Seventeen substitution steps would be one way to describe a design run, but a title should not count them.

Tuning a nanobody against HicA

The target is HicA from Enterobacterales: MEIEYPNKESGCRRQKTLSDVFSRPINGSIKWSDIEALFTALGAEIHEREGSRIAVLLNGEKRIFHRPHPRPTTDKGAVNSIRIWLDSLGIKP

The starting nanobody, numbered sequentially rather than by an antibody scheme: DVQLVESGGGLVQPGGSLRLSCAASESIVSTTIIAWYRQGPGEQRELVAVITSAEYKRYADSVKGRFTISRDNAKNMVYLLMSNLRPEDTAVYYCNRINKEPWGQGTQVTVSS

Folding the sequences together gives this model.
């Protein structure tokens, strides 16, 4: 399935992040800032909550995440959860 | 309850073009993912194209390079521009929010010489 992003330059980086989220074995080196940028590029709304929590709204569905601290990287459990969610929404690399 | 109504189908010759329209009964939610599907005779419904509110787009390999999905939020419309049509593109085409029910009646596209 061919994927198209509205901005070619940022689309290359978003495509890499999307591919990394779907990588086997699960990639534990993905920066959370790249995850948030991917969500925005997919059309999600990101809302700040208390305690470093964020709500991500996409396709009428909401997921709550904690920004990793002090590490900049996303734990493998969250990566896998995001992969499953995006796959369920028809979003794949 | 959002209703999506397909239109714009018809009979076209191979190599022809057709633009399908998907009209929403109310404003498309800014985070809603809309998809076009198709179902040929005796076949299962298959995903053809996906579009998000940020215009992230994804196409089935069978239509890539020939079909273009687009949206116009001001008019509550999603479109599927089909170019270089082939007989195997013959199907009833549906638009829907991804993973949602119910389905509309669809619009018939027939590609025949």
């Amino acid at each position: 399935m061919e994927i198209e992003y509205p901005n070619k330059e940022s689309g290359c980086r978003r495509q890499k992040t999307l591919s990394d989220v779907f990588s086997r074995p699960i990639n534990g080196s993905i920066k959370w800032s790249d995850i948030e940028a991917l969500f925005t590029a997919l059309g999600a709304e990101i809302h700040e909550r208390e305690g470093s929590r964020i709500a991500v709204l996409l396709n009428g569905e909401k997921r709550i995440f904690h920004r990793p601290h002090p590490r900049p990287t996303t734990d493998k459990g969250a990566v896998n959860s995001i992969r499953i969610w995006l796959d369920s929404l028809g979003i794949k690399p | 309850d959002v209703q999506l109504v397909e239109s714009g189908g018809g009979l076209v010759q191979p190599g022809g073009s057709l633009r399908l329209s998907c009209a929403a009964s109310e404003s498309i939610v800014s985070t809603t993912i809309i998809a076009w599907y198709r179902q040929g005779p005796g076949e299962q419904r298959e995903l053809v194209a996906v579009i998000t509110s940020a215009e992230y787009k994804r196409y089935a390999d069978s239509v890539k390079g020939r079909f273009t999905i687009s949206r116009d939020n001001a008019k509550n419309m999603v479109y599927l521009l089909m170019s270089n049509l082939r007989p195997e593109d013959t199907a009833v085409y549906y638009c829907n929010r991804i993973n949602k029910e119910p389905w509309g009646q669809g619009t018939q596209v027939t590609v025949s010489s």

Nothing here was measured; every structure and outcome is a computer prediction.

The first step is T31L/E55T. The nanobody's T31, in CDR1, rests against the target's A44, E45, L57 and L58 and shares a backbone hydrogen bond with N59, while its E55, in CDR2, only grazes the target's E4 and P6. The predicted affinity of T31L/E55T trails that of the starting design. L31 merely brushes the target's N59 and G60, and the nanobody's S30, I98 and N99 lose hydrogen bonds, though T32 gains one. Leucine may fit poorly here, but either substitution could be responsible.

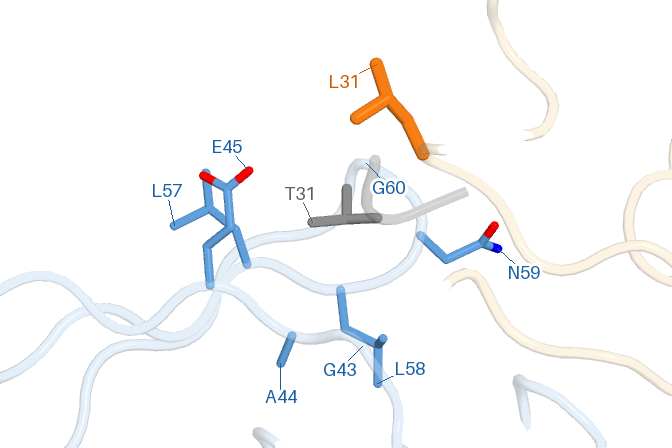
T31L beside the target's A44, E45 and L57 to G60, with the old side chain gray, the new one orange and target residues blue. Throughout, dashed lines are the polar contacts of just the one model drawn; the text counts only contacts that most of the models share.

Next, on the starting design, comes Y56K. The CDR2 tyrosine lies against the target's I3, Y5, L42 and I91 and hydrogen bonds to the backbone of K92. In the variant, predicted recognition of HicA is far poorer. No reliable binding arrangement emerges, plausibly because a charged lysine suits this hydrophobic patch badly.

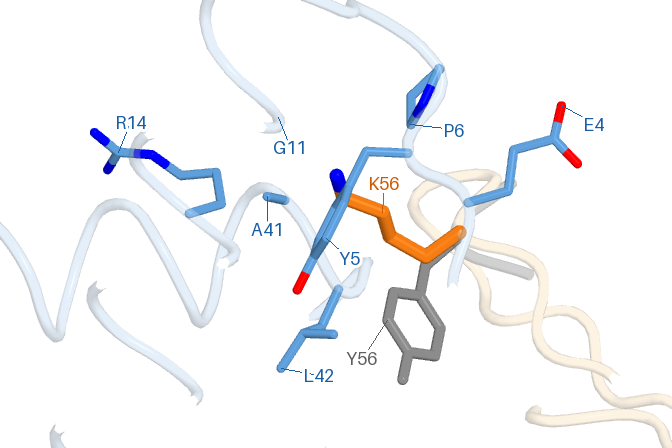
Y56K, overlaid on the earlier design's pose, near the target's Y5, P6, A41 and L42.

I33T/Y59G alters two loops. In CDR1, I33 contacts the target's L58, N59 and L89, with a backbone hydrogen bond to N59; in CDR2, Y59 pairs its backbone with the target's E2. The computed call is much worse than the starting design. The complex cannot be placed with confidence. Threonine offers less hydrophobic surface and glycine loosens the backbone, so both are suspects.

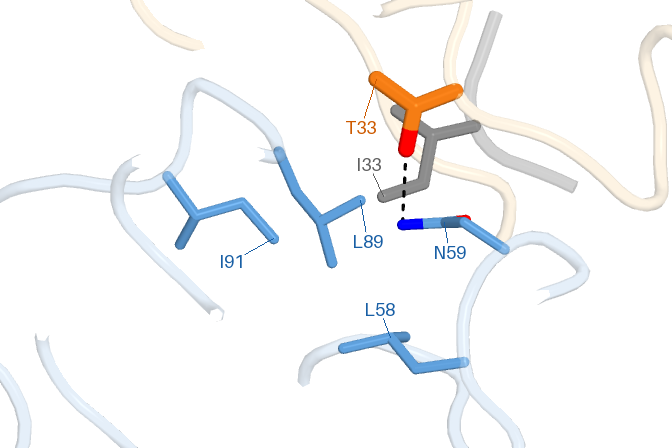
I33T with the target's L58, N59, L89 and I91.

R58A shortens a CDR2 arginine that lies along the target's M1, I3 and the like-charged K92, and hydrogen bonds to the backbone of G90. In silico, R58A should lower affinity for the target. Alanine keeps M1 and I3 but reaches neither G90 nor K92. The arginine's contacts apparently outweigh any charge repulsion.

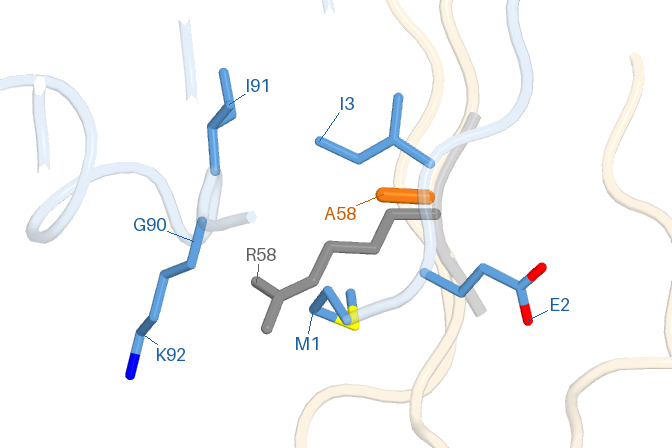
R58A among the target's M1, I3, G90 and K92.

R58Y/N99S replaces the same arginine along with N99 in CDR3, which hydrogen bonds to the backbone of the target's S88. The pair appears to impair modelled binding severely. S99 keeps that bond, and Y58 touches the target's M1, I3, L42 and I91 but misses G90 and K92. The nanobody's T52 also loses its bond to the target's L42. The ring may displace its neighbours, although the serine's share is unknown.

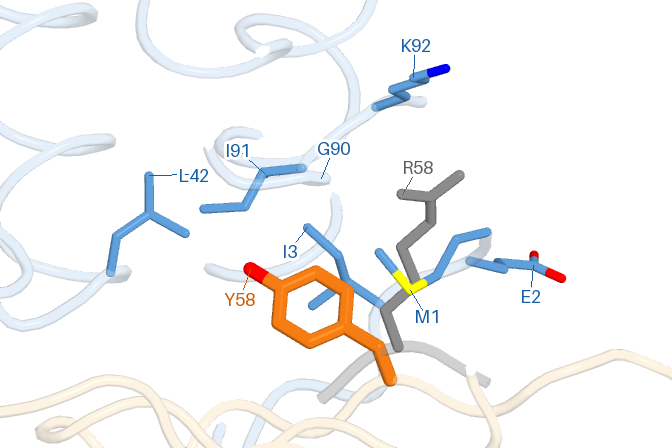
R58Y with the target's M1, I3, L42, I91 and K92.

Still on the starting design, I33F puts a ring in place of the isoleucine that meets the target's L58, N59 and L89. Its predicted affinity falls below that of the best design so far. F33 keeps those partners and adds I91, but the nanobody's S30 loses its hold on the target's E45, and T31 on E45 and L57. In this setting, the extra bulk may shift CDR1.

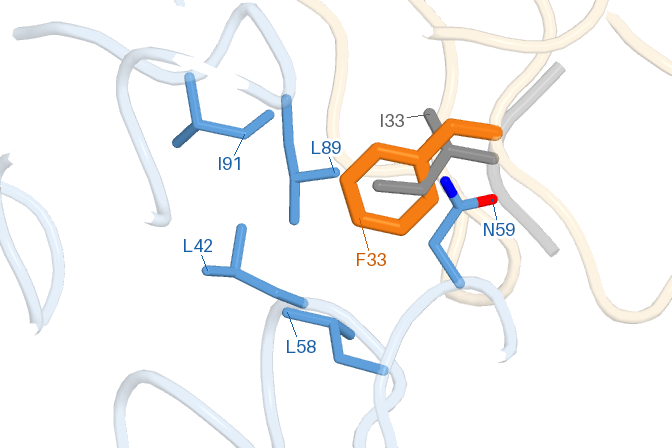
I33F beside the target's L58, N59, L89 and I91.

I98Y changes a CDR3 residue that leans on the target's L89 and bonds through its backbone to N59. Modelled recognition is far poorer than in the starting design. Tyrosine touches the target's L89 and G90, but the N59 bond disappears, as does the one from the nanobody's N99 to the target's S88. The ring is probably too large for the loop to sit as before.

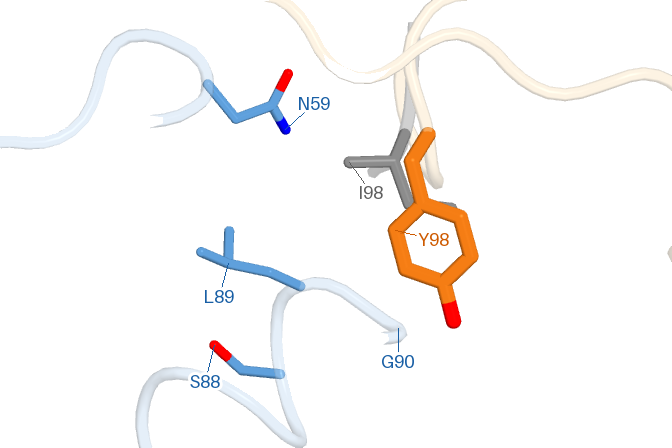
I98Y near the target's N59, S88, L89 and G90.

T32S removes a methyl group from a CDR1 residue that hardly reaches the target's N59. The predicted verdict is better, and T32S is carried forward. Serine makes the same faint contact, so the contacts do not explain the gain.

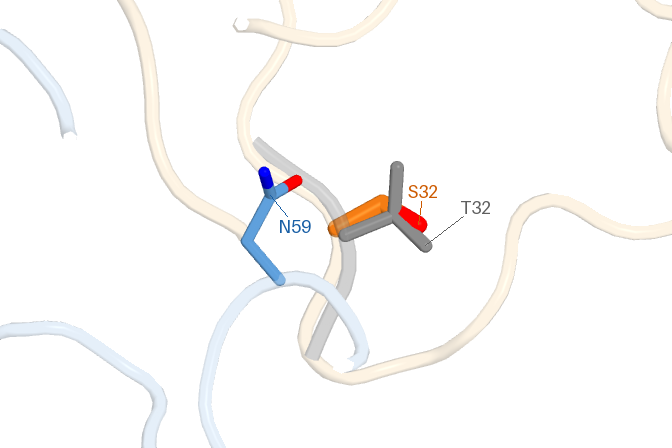
T32S next to the target's N59.

On that background comes A54V/R97H. A54 in CDR2 sits against the target's L42, and R97 in CDR3 skims its N59. In silico, the pair should lower affinity sharply. V54 touches the target's L42 and G43, while H97 remains marginal. Crowding at position 54 is possible, but the contacts show no clear cause and the two effects cannot be separated.

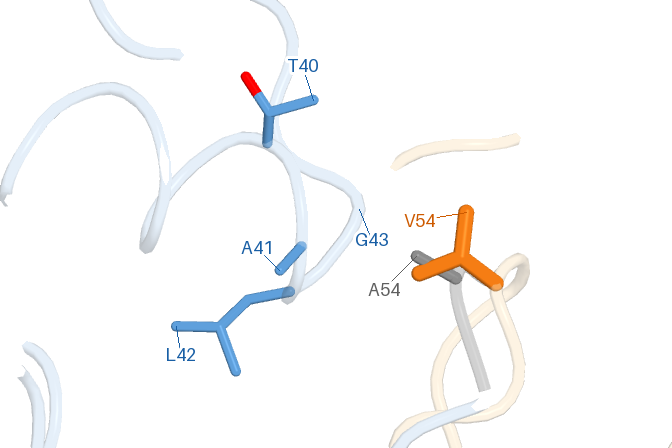
A54V beside the target's T40 to G43.

A54W swaps that small L42 contact for the largest side chain. It appears to impair predicted binding greatly. Tryptophan leaves the target's L42 for Y5, P6, R14 and A41, while the nanobody's S30 and T31 lose contacts with the target's E45, L57 and L58. Making room for the ring seems to pull CDR1 away.

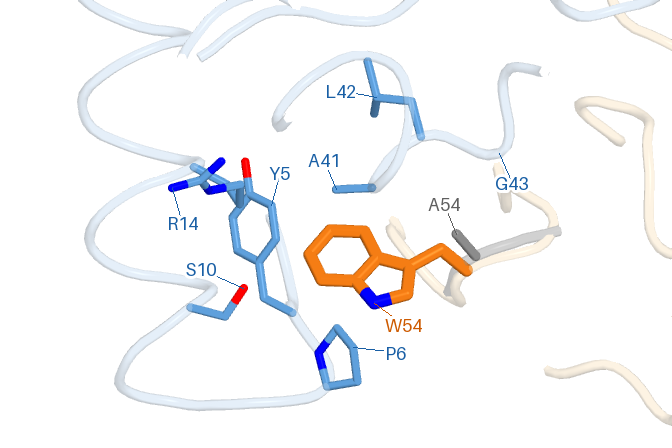
A54W with the target's Y5, P6, R14, A41 and L42.

Y56V returns to the tyrosine that spans the target's I3, Y5, L42 and I91 and bonds to the K92 backbone. The computed affinity with Y56V exceeds that of the best design so far, and it joins T32S. Valine keeps only Y5 and L42. The nanobody's R58 and Y59 gain contact with the target's I3 and E4, respectively, although S30 and T31 give up some of theirs. Taken with the lysine result, this suggests the site wants a nonpolar group, and that a compact one lets its neighbours settle closer.

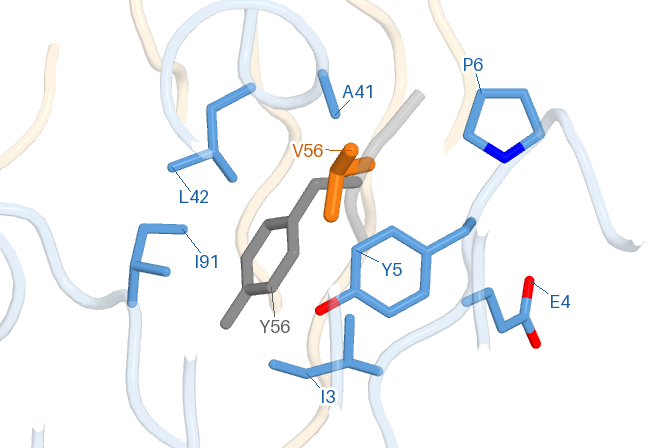
Y56V among the target's I3, Y5, L42 and I91.

T52N replaces a CDR2 threonine that both rests on the target's L42 and hydrogen bonds to its backbone. Predicted recognition is far poorer than in the T32S/Y56V design. No dependable complex is found. Threonine offers a hydroxyl and a methyl close to its backbone, a combination that the longer, more polar asparagine probably cannot imitate.

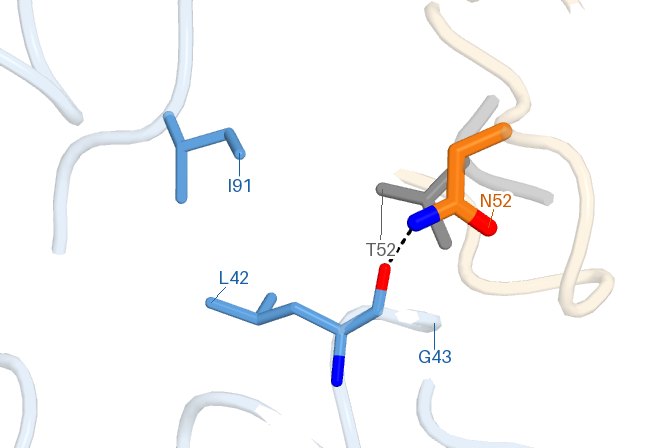
T52N near the target's L42, G43 and I91.

I33F now returns on the T32S/Y56V background, where the isoleucine still meets the target's L58, N59 and L89. The computed call is about the same, and isoleucine stays. Phenylalanine again adds the target's I91, which the nanobody's T52 now touches too. The CDR1 contacts it cost earlier were already lost with Y56V, which may explain why it is tolerated here.

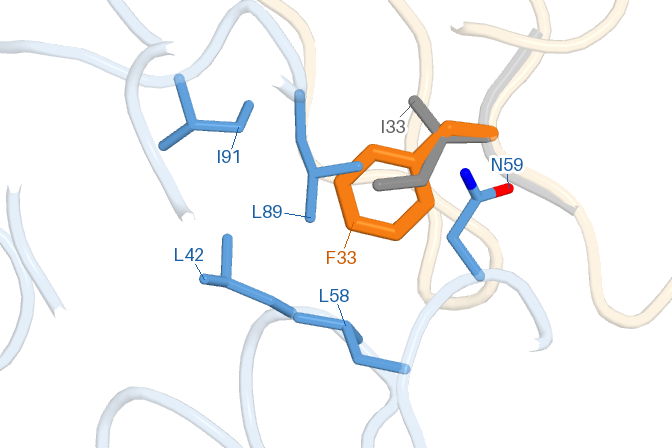
I33F on the T32S/Y56V background, with the target's L58, N59, L89 and I91.

I33M offers those same target residues a flexible, unbranched chain. In silico, it should reduce affinity a great deal. Methionine keeps the target's N59 and L89 and reaches I91, but lets go of L58. Isoleucine and phenylalanine both hold L58, so that contact may matter more than hydrophobicity alone.

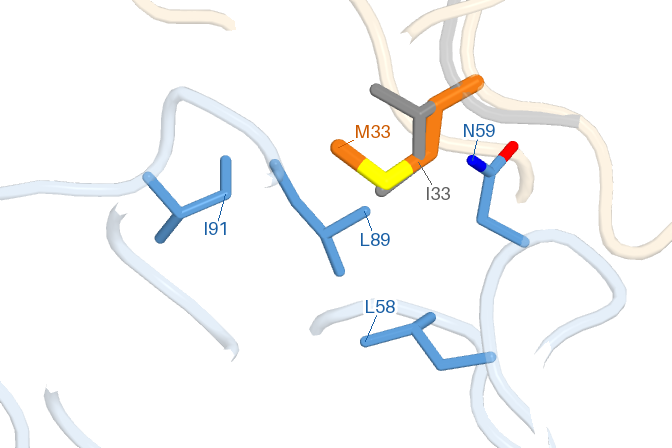
I33M against the target's L58, N59, L89 and I91.

I98V trims the CDR3 isoleucine, which in the best design so far rests only on the target's L89. It appears to have little effect on predicted binding and is not kept. Valine holds L89 and forms the backbone bond to N59, and the nanobody's N99 gains a bond to the target's S88. The added bonds bring no clear benefit, but a small branched residue seems to fit where tyrosine does not.

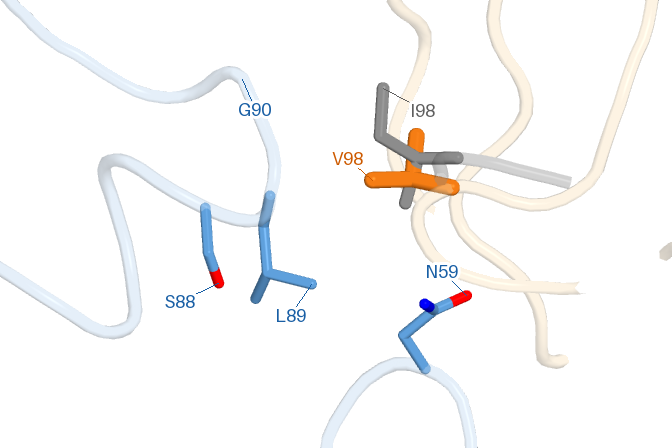
I98V with the target's N59, S88, L89 and G90.

R58K keeps the charge of an arginine that now contacts the target's M1, I3 and K92 and hydrogen bonds to the K92 backbone. Its predicted affinity trails that of the best design so far. Lysine retains M1 and I3 and bonds to the G90 backbone instead. The nanobody's T31 recovers contacts, while its A54 leaves the target's L42. Every replacement tried at position 58 loses K92, suggesting that arginine's reach counts for more than its charge.

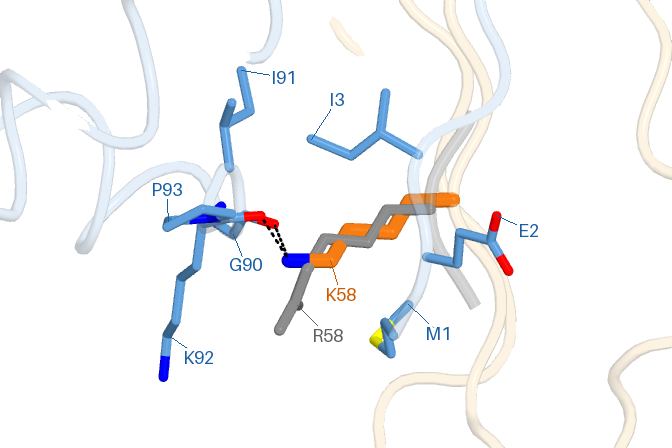
R58K near the target's M1, I3, G90 and K92.

V50L/K57A changes two CDR2 residues. V50 is just within reach of the target's L89, G90 and I91, and K57 pairs its backbone with the target's E4. Predicted recognition improves over the best design so far, and both are kept. L50 settles against G90, and A57 preserves the backbone bond, which needs no long side chain. The nanobody's S30 and T31 regain the target's E45, T31 regains L57, and R58 is no longer close to the charge of the target's K92. Leucine may fill a gap, but neither substitution can be credited alone.

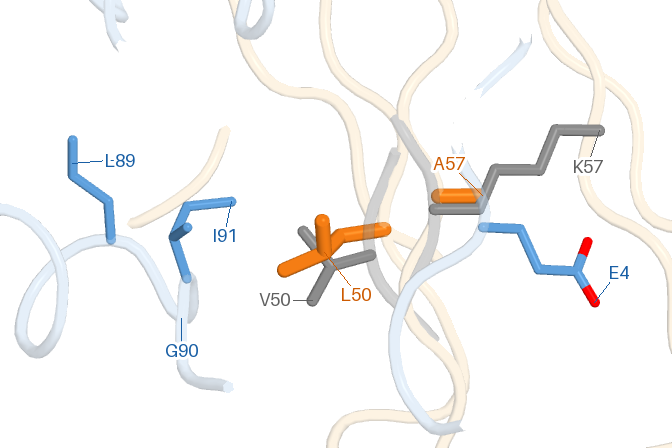
V50L/K57A with the target's E4, L89, G90 and I91.

The best design overall is T32S/V50L/Y56V/K57A, predicted to bind far better than the start, with a confidently modelled interface: DVQLVESGGGLVQPGGSLRLSCAASESIVSTSIIAWYRQGPGEQRELVALITSAEVARYADSVKGRFTISRDNAKNMVYLLMSNLRPEDTAVYYCNRINKEPWGQGTQVTVSS

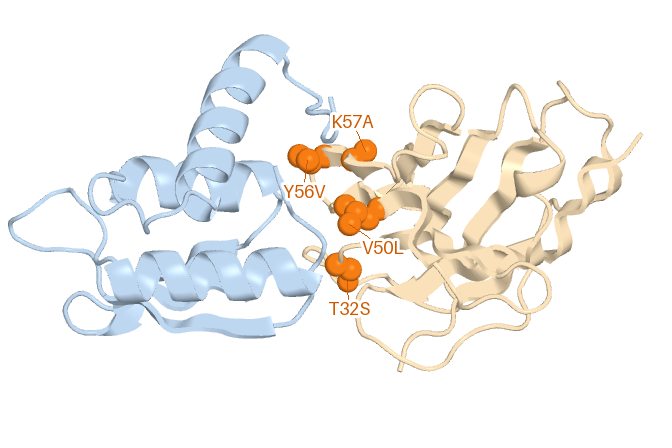
The whole final complex, with HicA pale blue, the nanobody pale orange and the substituted side chains as orange spheres.

Against HicA, the predictions favor compact hydrophobic side chains alongside hydrogen bonds to the target's backbone. In CDR1, that means S30 and T31 at the target's E45 and L57 to G60, serine at 32, and isoleucine at 33 against the target's L58 and L89. In CDR2, they favor threonine at 52 and alanine at 54 by the target's L42, valine at 56 on its Y5 and L42, and arginine at 58 reaching its G90 and K92. L50 and A57 are supported as a pair. CDR3 does best with isoleucine or valine at 98 on the target's L89, with N99 bonding to its S88.

The predictions disfavor large rings at nanobody positions 54 and 98, lysine at 56, asparagine at 52, methionine at 33 and the replacements tried for R58. Phenylalanine at 33 is neutral at best. A side chain that touches more of HicA is not necessarily an improvement, especially when its neighbours lose their grip.